Binder design against wheat MYB21

The target is the transcription factor MYB21 from Triticum.

Target sequence: MARMMCGRAGEPAVRKGPWTLEEDLILVGYISHHGEGSWDNLARSAGLNRNGKSCRLRWLNYLRPGLRRGSISPEEDMVIRELHSRLGNKWAEIAKHLPGRTDNEVKNYWRTRAKR

Starting binder, an 88-residue miniprotein: PPPPTFIIEIDESGGKIEESDVDGLELLIEAKYYPLNGEATKALEKGAKSFTMELVDTIRPDNALTIKAKVKYDKKKNEITITVVEIL

Backbone model:
């Protein structure tokens, strides 16, 4: 708020909070029709009250095809534990061995479930 | 009465928390969760500051974080803001 530049003082706040089904459908529909591109232009052109970074994160981590749903399987857990013992916190490198899982999910899983 | 809107923010000042760490995660509140009990409401109104809680991805339940966060309730907007100060 106070950091807003003078020329941006009247700019409406973008929406914060969980993505709704409607927002997800708009984003998926837009990308299906126009492809991925400039994320800031995408948000404006699709009519989403979200910034480009939020659109990018939502797509990459939740909406793009090929992402797995559900809990980490015992097989996936074994891969994560084995690779972490060798690679450490190289989450992107570990995630390459886990189809459909993002580095962010592997990192969060390790911090919250496996590190214990 | 409608449930409050939850907003998750991060405290970037320490450089240890990134927006991607919490993006898409939601607060799973056992109290189901409204109205808040009197003790929690009193603490929020007095600015009681930090709580340990879990944020979860409802689609991928192992995409989860245990965090320490400050909680504020804005009565006018019916919004609860969770400001993550530490990932535990």
């Amino acid at each position: 708020m106070a950091r807003m530049m003078c020329g941006r003082a009247g700019e409406p706040a973008v929406r914060k909070g969980p993505w709704t089904l409607e927002e997800d459908l708009i984003l998926v529909g837009y990308i299906s029709h126009h492809g991925e591109g400039s994320w800031d232009n995408l948000a404006r052109s699709a009519g989403l009250n979200r910034n480009g970074k939020s659109c990018r994160l939502r797509w990459l981590n939740y909406l793009r095809p090929g992402l797995r749903r559900g809990s980490i399987s015992p097989e996936e857990d074994m891969v994560i534990r084995e690779l972490h013992s060798r690679l450490g916190n190289k989450w992107a490198e570990i995630a390459k061995h886990l189809p459909g899982r993002t580095d962010n999910e592997v990192k969060n899983y390790w911090r919250t479930r496996a590190k214990r | 009465p409608p449930p409050p809107t939850f907003i998750i923010e991060i405290d970037e000042s320490g450089g240890k928390i990134e927006e991607s760490d919490v993006d898409g995660l939601e607060l799973l509140i056992e109290a189901k969760y409204y109205p808040l009990n009197g003790e929690a409401t009193k603490a929020l109104e007095k600015g009681a500051k930090s709580f340990t809680m879990e944020l979860v991805d409802t689609i991928r339940p192992d995409n989860a974080l245990t965090i320490k966060a400050k909680v504020k309730y804005d009565k006018k907007k019916n919004e609860i803001t969770i400001t993550v100060v530490e990932i535990l």

All structures and binding effects below are computed, and only experiments could confirm them.

The binder with D57Y+T66N should bind the target far less avidly than the starting design, which is the incumbent. Binder loop residue D57 hydrogen-bonds to and rests against target Y62, while T66, on the third strand, only grazes target T112. The variant has no reliable placement on the target, so its new contacts are unknown. Replacing a compact hydrogen-bond acceptor with a bulky ring is a plausible cause.

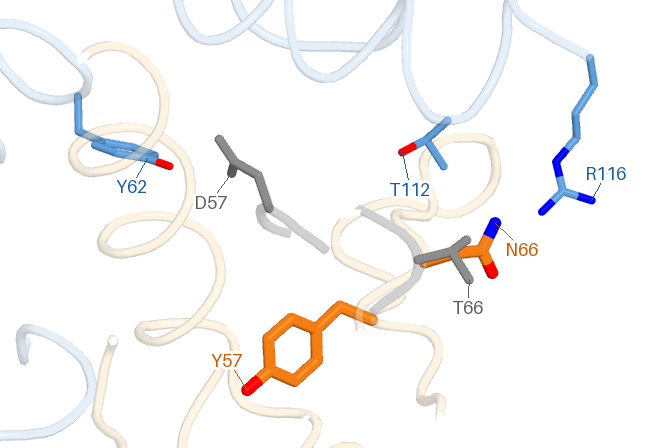
D57Y+T66N overlaid on the incumbent's pose near target Y62, T112 and R116, with old side chains gray, new ones orange and target residues blue. Here and below, any dashes link polar atoms that lie close in one sampled model; the text counts only contacts that most of the models share.

Carrying F6Y+D57I, the binder is predicted to form a much weaker interaction than the incumbent. F6, on the binder's first strand, just brushes target P18, and tyrosine adds only a hydroxyl. Isoleucine at 57 cannot offer target Y62 a side-chain hydrogen bond, which makes it the likelier culprit, though no dependable pose is available to check.

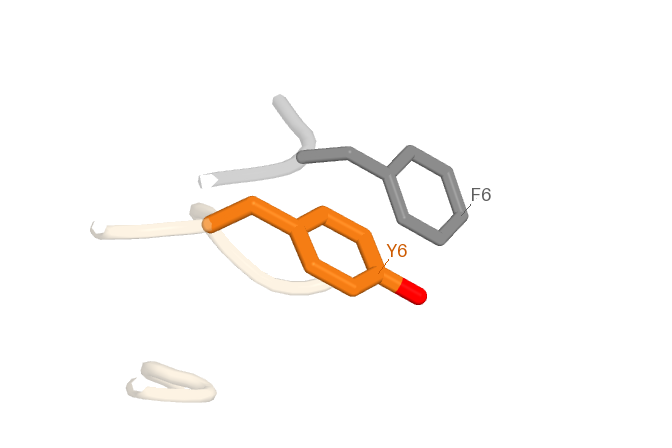
F6Y, with no target residue near enough to be drawn.

Here L25E+E54R sharply lowers predicted binding. L25, in the binder's helix, lightly touches target Y62 and N108, and E54, on the second strand, forms a salt bridge with target R113. The variant's placement is unresolved. Arginine at 54 could turn attraction into repulsion, and a charge in place of leucine could disturb the helix's packing.

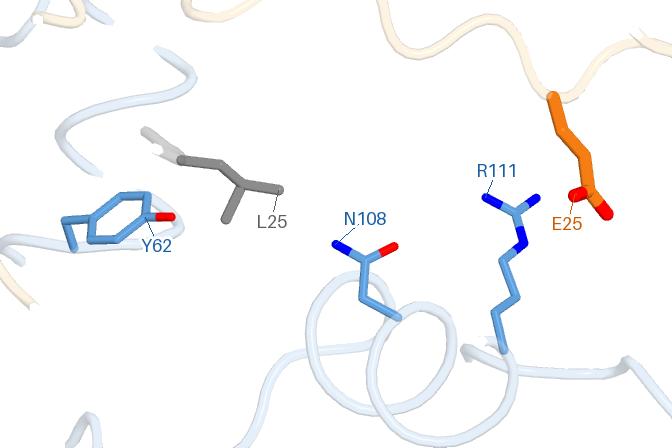
L25E overlaid on the incumbent's pose near target Y62, N108 and R111.

The E9Q+D57N variant is predicted to bind far worse than the incumbent, again without a trustworthy pose. Both changes keep the side chain's approximate shape but remove its charge. Binder E9, on the first strand, pairs with target K16, and glutamine cannot keep that salt bridge. Asparagine could still hydrogen-bond to target Y62, so the aspartate's charge may matter, although position 57 has never changed alone.

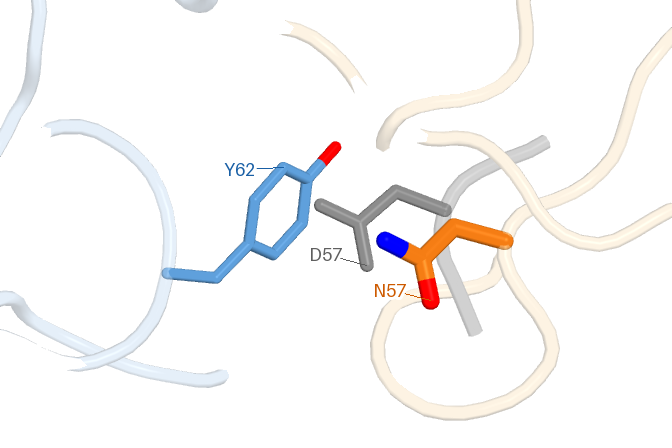
D57N overlaid on the incumbent's pose beside target Y62.

The binder with E19D+A64I should bind far more avidly than the incumbent, and it takes over with both changes. In the helix, binder E19 pairs with target K53, whereas the shorter D19 pairs with target R8. On the third strand, A64 makes a backbone hydrogen bond to target T112, while I64 only skims N108 and T112.

The pose also shifts. Binder I8 gains backbone pairing with target M5, and binder E18 and S20 engage target K107. The binder's E9 and E54 salt bridges disappear, as does its S20 bond to target N104. The gain probably reflects this reseating, and neither change can be credited alone.

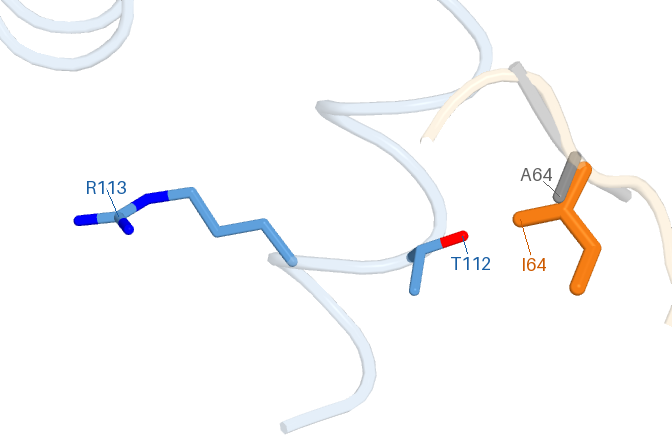
A64I beside target T112 and R113.

Carrying I10Y+P61E, the binder forms a predicted interaction that is weaker than the incumbent's. Binder I10, on the first strand, grazes target G7, R8 and A9, and loop residue P61 rests on target G70 and S71. Neither replacement keeps a steady contact. The pose moves, binder I59 leaves target R69 and G70, the I8 backbone pairing breaks, and binder R60 approaches the like-charged target R101. Despite some new contacts, this suggests that the rigid proline helps hold its loop in place.

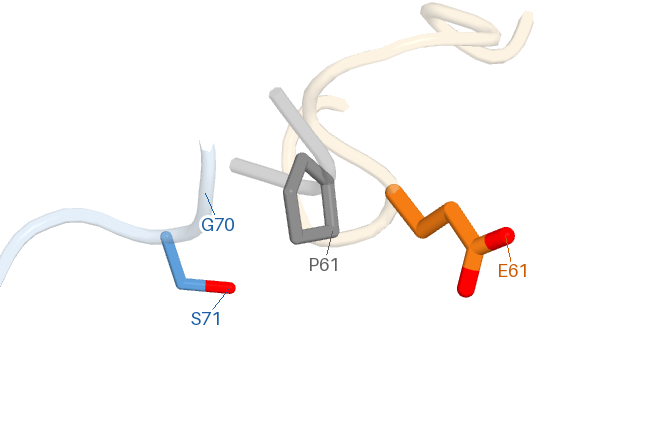
P61E beside target G70 and S71.

Here D21S+E26R greatly lowers predicted binding. Both changes remove acids from the binder's helix. D21 bridges target K107 and R111, whereas serine keeps only a hydrogen bond to K107. E26 pairs with target K53, and arginine puts a positive charge beside that lysine. In the shifted pose, binder D23 also loses its salt bridges to target K53 and R56. This basic surface appears to favor an acidic helix.

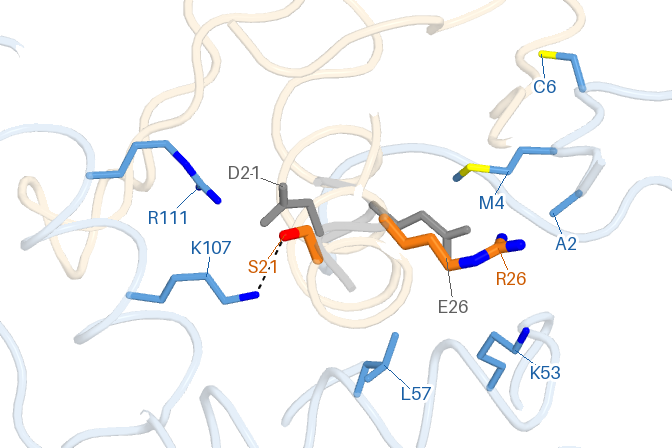
E26R and D21S, with target residues including K53, L57, K107 and R111.

The I8W+L65D variant is predicted to fare far worse than the incumbent. Binder I8 lies against target M4 and pairs its backbone with M5 and C6, while tryptophan merely brushes M5 and V14. On the third strand, L65 packs against target N108 and R111, and aspartate trades this for a salt bridge with R111. Binder E18, Y33 and Y34 lose contacts too. The new charge pair and new backbone bonds elsewhere apparently cannot repay the lost fit.

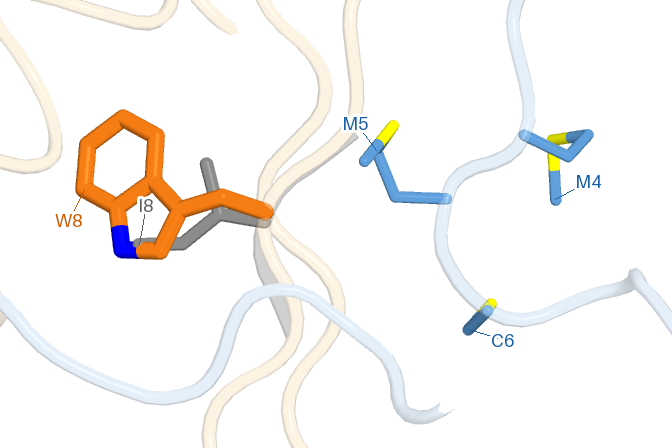
I8W beside target M4, M5 and C6.

The binder with E30L+I59R should bind much less avidly than the incumbent. Helix residue E30 hydrogen-bonds to target W19 and S54 and forms a salt bridge with R50, none of which a leucine side chain can do. Binder loop residue I59 sits against target Y62 and R69, where arginine might be repelled. With no credible pose, either explanation remains an inference.

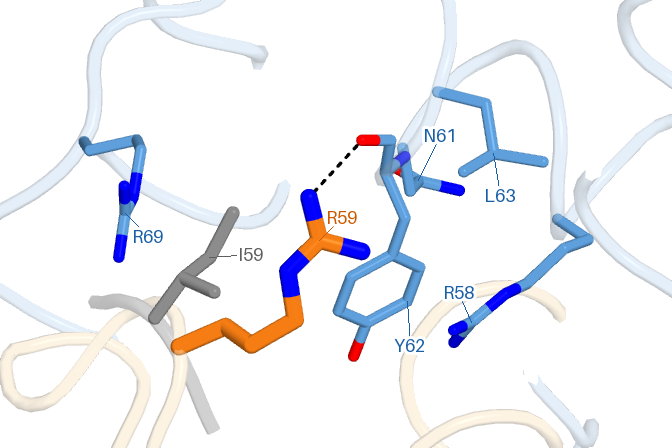
I59R near target R58, N61, Y62, L63 and R69.

Carrying E18N+D21E, the binder is expected to interact far more weakly than the incumbent. Binder E18, just before the helix, pairs with target K107, but asparagine finds no steady partner. The longer acid at 21 keeps target R111 and loses K107, and binder S20 lets go of K107 as well. Abandoning that lysine probably explains the drop, and conserving the charge at 21 does not preserve the contacts here.

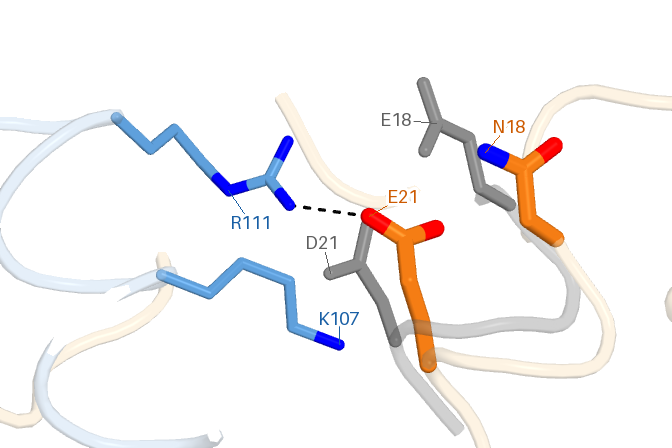
D21E and E18N beside target K107 and R111.

Here I7L+E30R lowers predicted binding by a wide margin and leaves the pose uncertain. I7, on the binder's first strand, packs against target M5, and leucine is a modest change of shape. Arginine at 30 is more drastic, replacing the acid that pairs with target R50 by a like charge, so it is the stronger suspect.

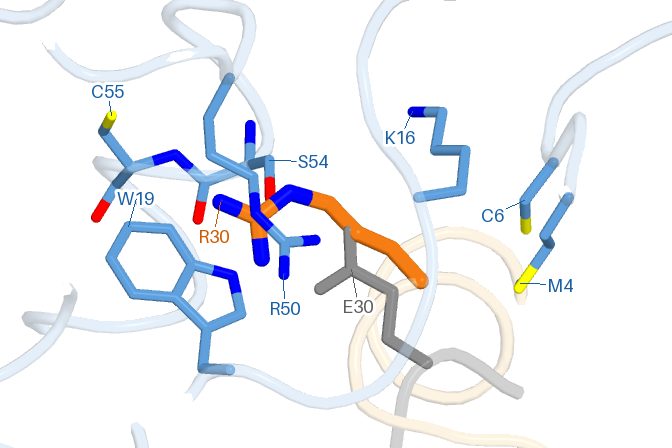
E30R overlaid on the incumbent's pose near target W19, R50 and S54.

The D19E+E30D variant is judged far worse than the incumbent in predicted binding, and no reliable pose emerges. Both helix positions stay acidic. Binder D19, which pairs with target R8, returns to its original length, while the shortened acid at 30 may not reach target W19, S54 and R50 together. Leucine, arginine and aspartate at 30 all accompany large losses, consistent with a need for both charge and reach, though each comes with another change.

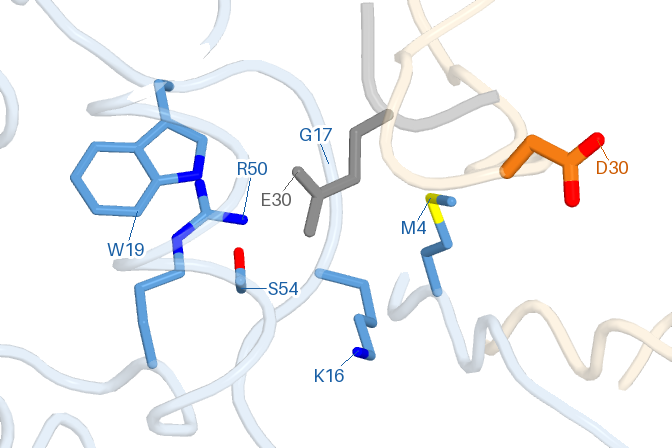
E30D overlaid on the incumbent's pose near target W19, R50 and S54.

The binder with Y33N+P61A should bind far less avidly than the incumbent. The ring of helix residue Y33 covers target M4, G17 and P18, whereas asparagine makes no lasting contact. Alanine at 61 only grazes target S71, giving up proline's packing on G70 and S71. Neighboring binder residues Y34 and D62 lose their packing on target P18 and I72, respectively. Both smaller side chains seem to leave surface uncovered, which new backbone bonds do not offset.

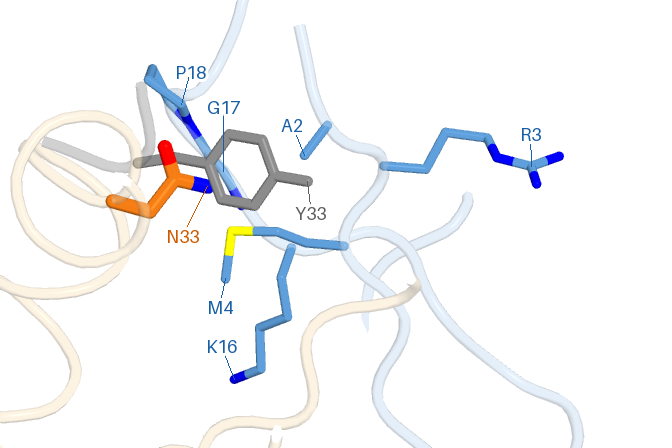
Y33N near target M4, K16, G17 and P18.

Carrying T58E+I64A, the binder forms a predicted interaction that is stronger than the incumbent's, and this variant becomes the new incumbent. Binder loop residue T58 only brushes target Y62. Glutamate packs against that ring, makes a backbone hydrogen bond to it and reaches target R58 for a salt bridge. Position 64 returns to alanine and still touches the target only lightly, while binder E9 and R60 gain packing on target M4 and R69. The contacts point to E58, although the changes are not separated.

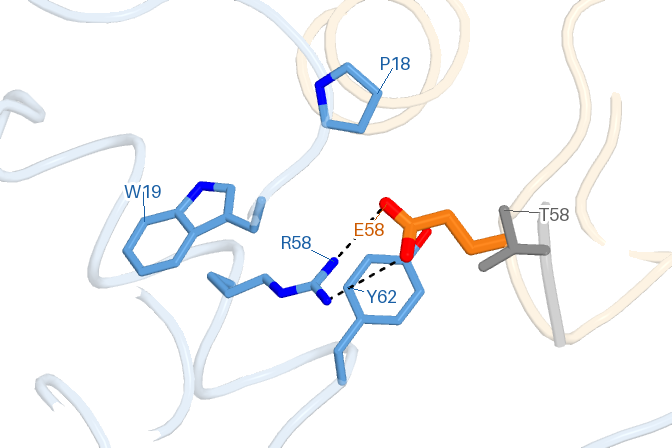
T58E near target P18, W19, R58 and Y62.

Here I8V+K32N keeps predicted binding about steady, and the incumbent stays. Valine loses binder I8's backbone pairing with target M5 and just touches R3 and M4. Helix position 32 has no steady target contact before or after. Binder D62 and N63 gain backbone hydrogen bonds to target Y109 and N108, perhaps balancing the contacts lost by binder E9, D11 and E58.

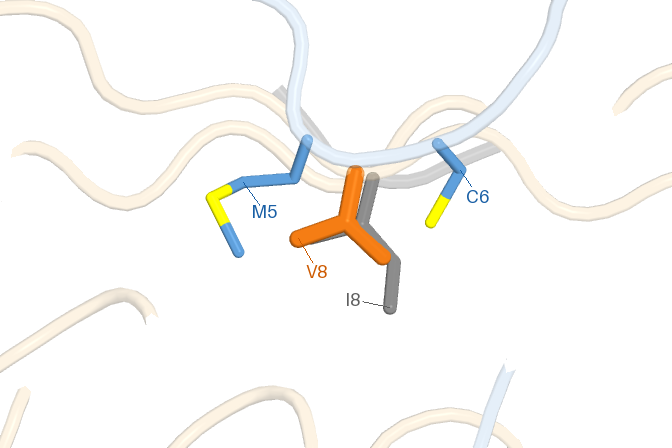
I8V beside target M5 and C6.

The E12K+K32N variant is judged about equal to the incumbent in predicted binding and is not carried forward. Binder loop residue E12 pairs its backbone with target M1 and its charge with R3, while lysine holds neither and N32 stays clear of the target. Binder I8 and I10 lose their backbone pairing, and the same D62 and N63 bonds appear. That even a charge reversal is tolerated suggests the contacts at the target's N-terminal tip are dispensable.

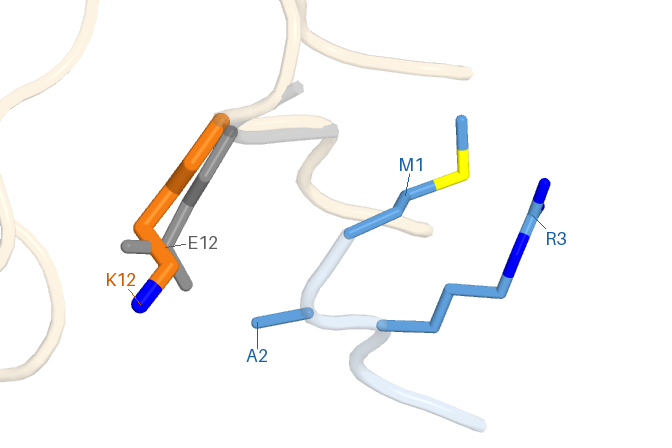
E12K beside target M1, A2 and R3.

The best design overall carries E19D+T58E and is predicted to bind far better than the start, with a confidently modelled interface.

Final binder: PPPPTFIIEIDESGGKIEDSDVDGLELLIEAKYYPLNGEATKALEKGAKSFTMELVDEIRPDNALTIKAKVKYDKKKNEITITVVEIL

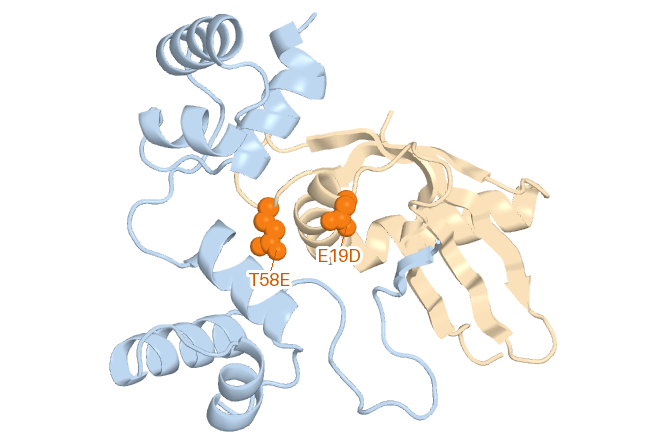
The final complex, with the target pale blue, the binder pale orange and the side chains that differ from the start as orange spheres.

For this basic target, the predictions favor well-placed acids, though paired changes make each position's share an inference. In the binder's helix, D21 meets target K107 and R111, D23 meets K53 and R56, E26 meets K53, and E30 meets W19, R50 and S54. Length appears to matter, with aspartate favored at 19 and 21 and glutamate at 30. In the binder's loop, D57 and E58 hold target Y62, E58 also reaches R58, and D62 pairs with R113. Binder R60 supplies a positive charge opposite the acidic target E105.

Around these charges, the predictions favor close packing: an aromatic ring at binder 33 over target G17, a branched hydrophobe at 59 against target Y62 and R69, proline at 61 against target G70 and S71, and leucine at 65 against target N108. Binder positions 12, 32 and 64 look more forgiving, and 8 accepts isoleucine or valine. The predictions argue against removing the central acids, placing arginine beside target R50, K53 or R69, adding a bulky ring at binder 8, or giving up established packing for a salt bridge.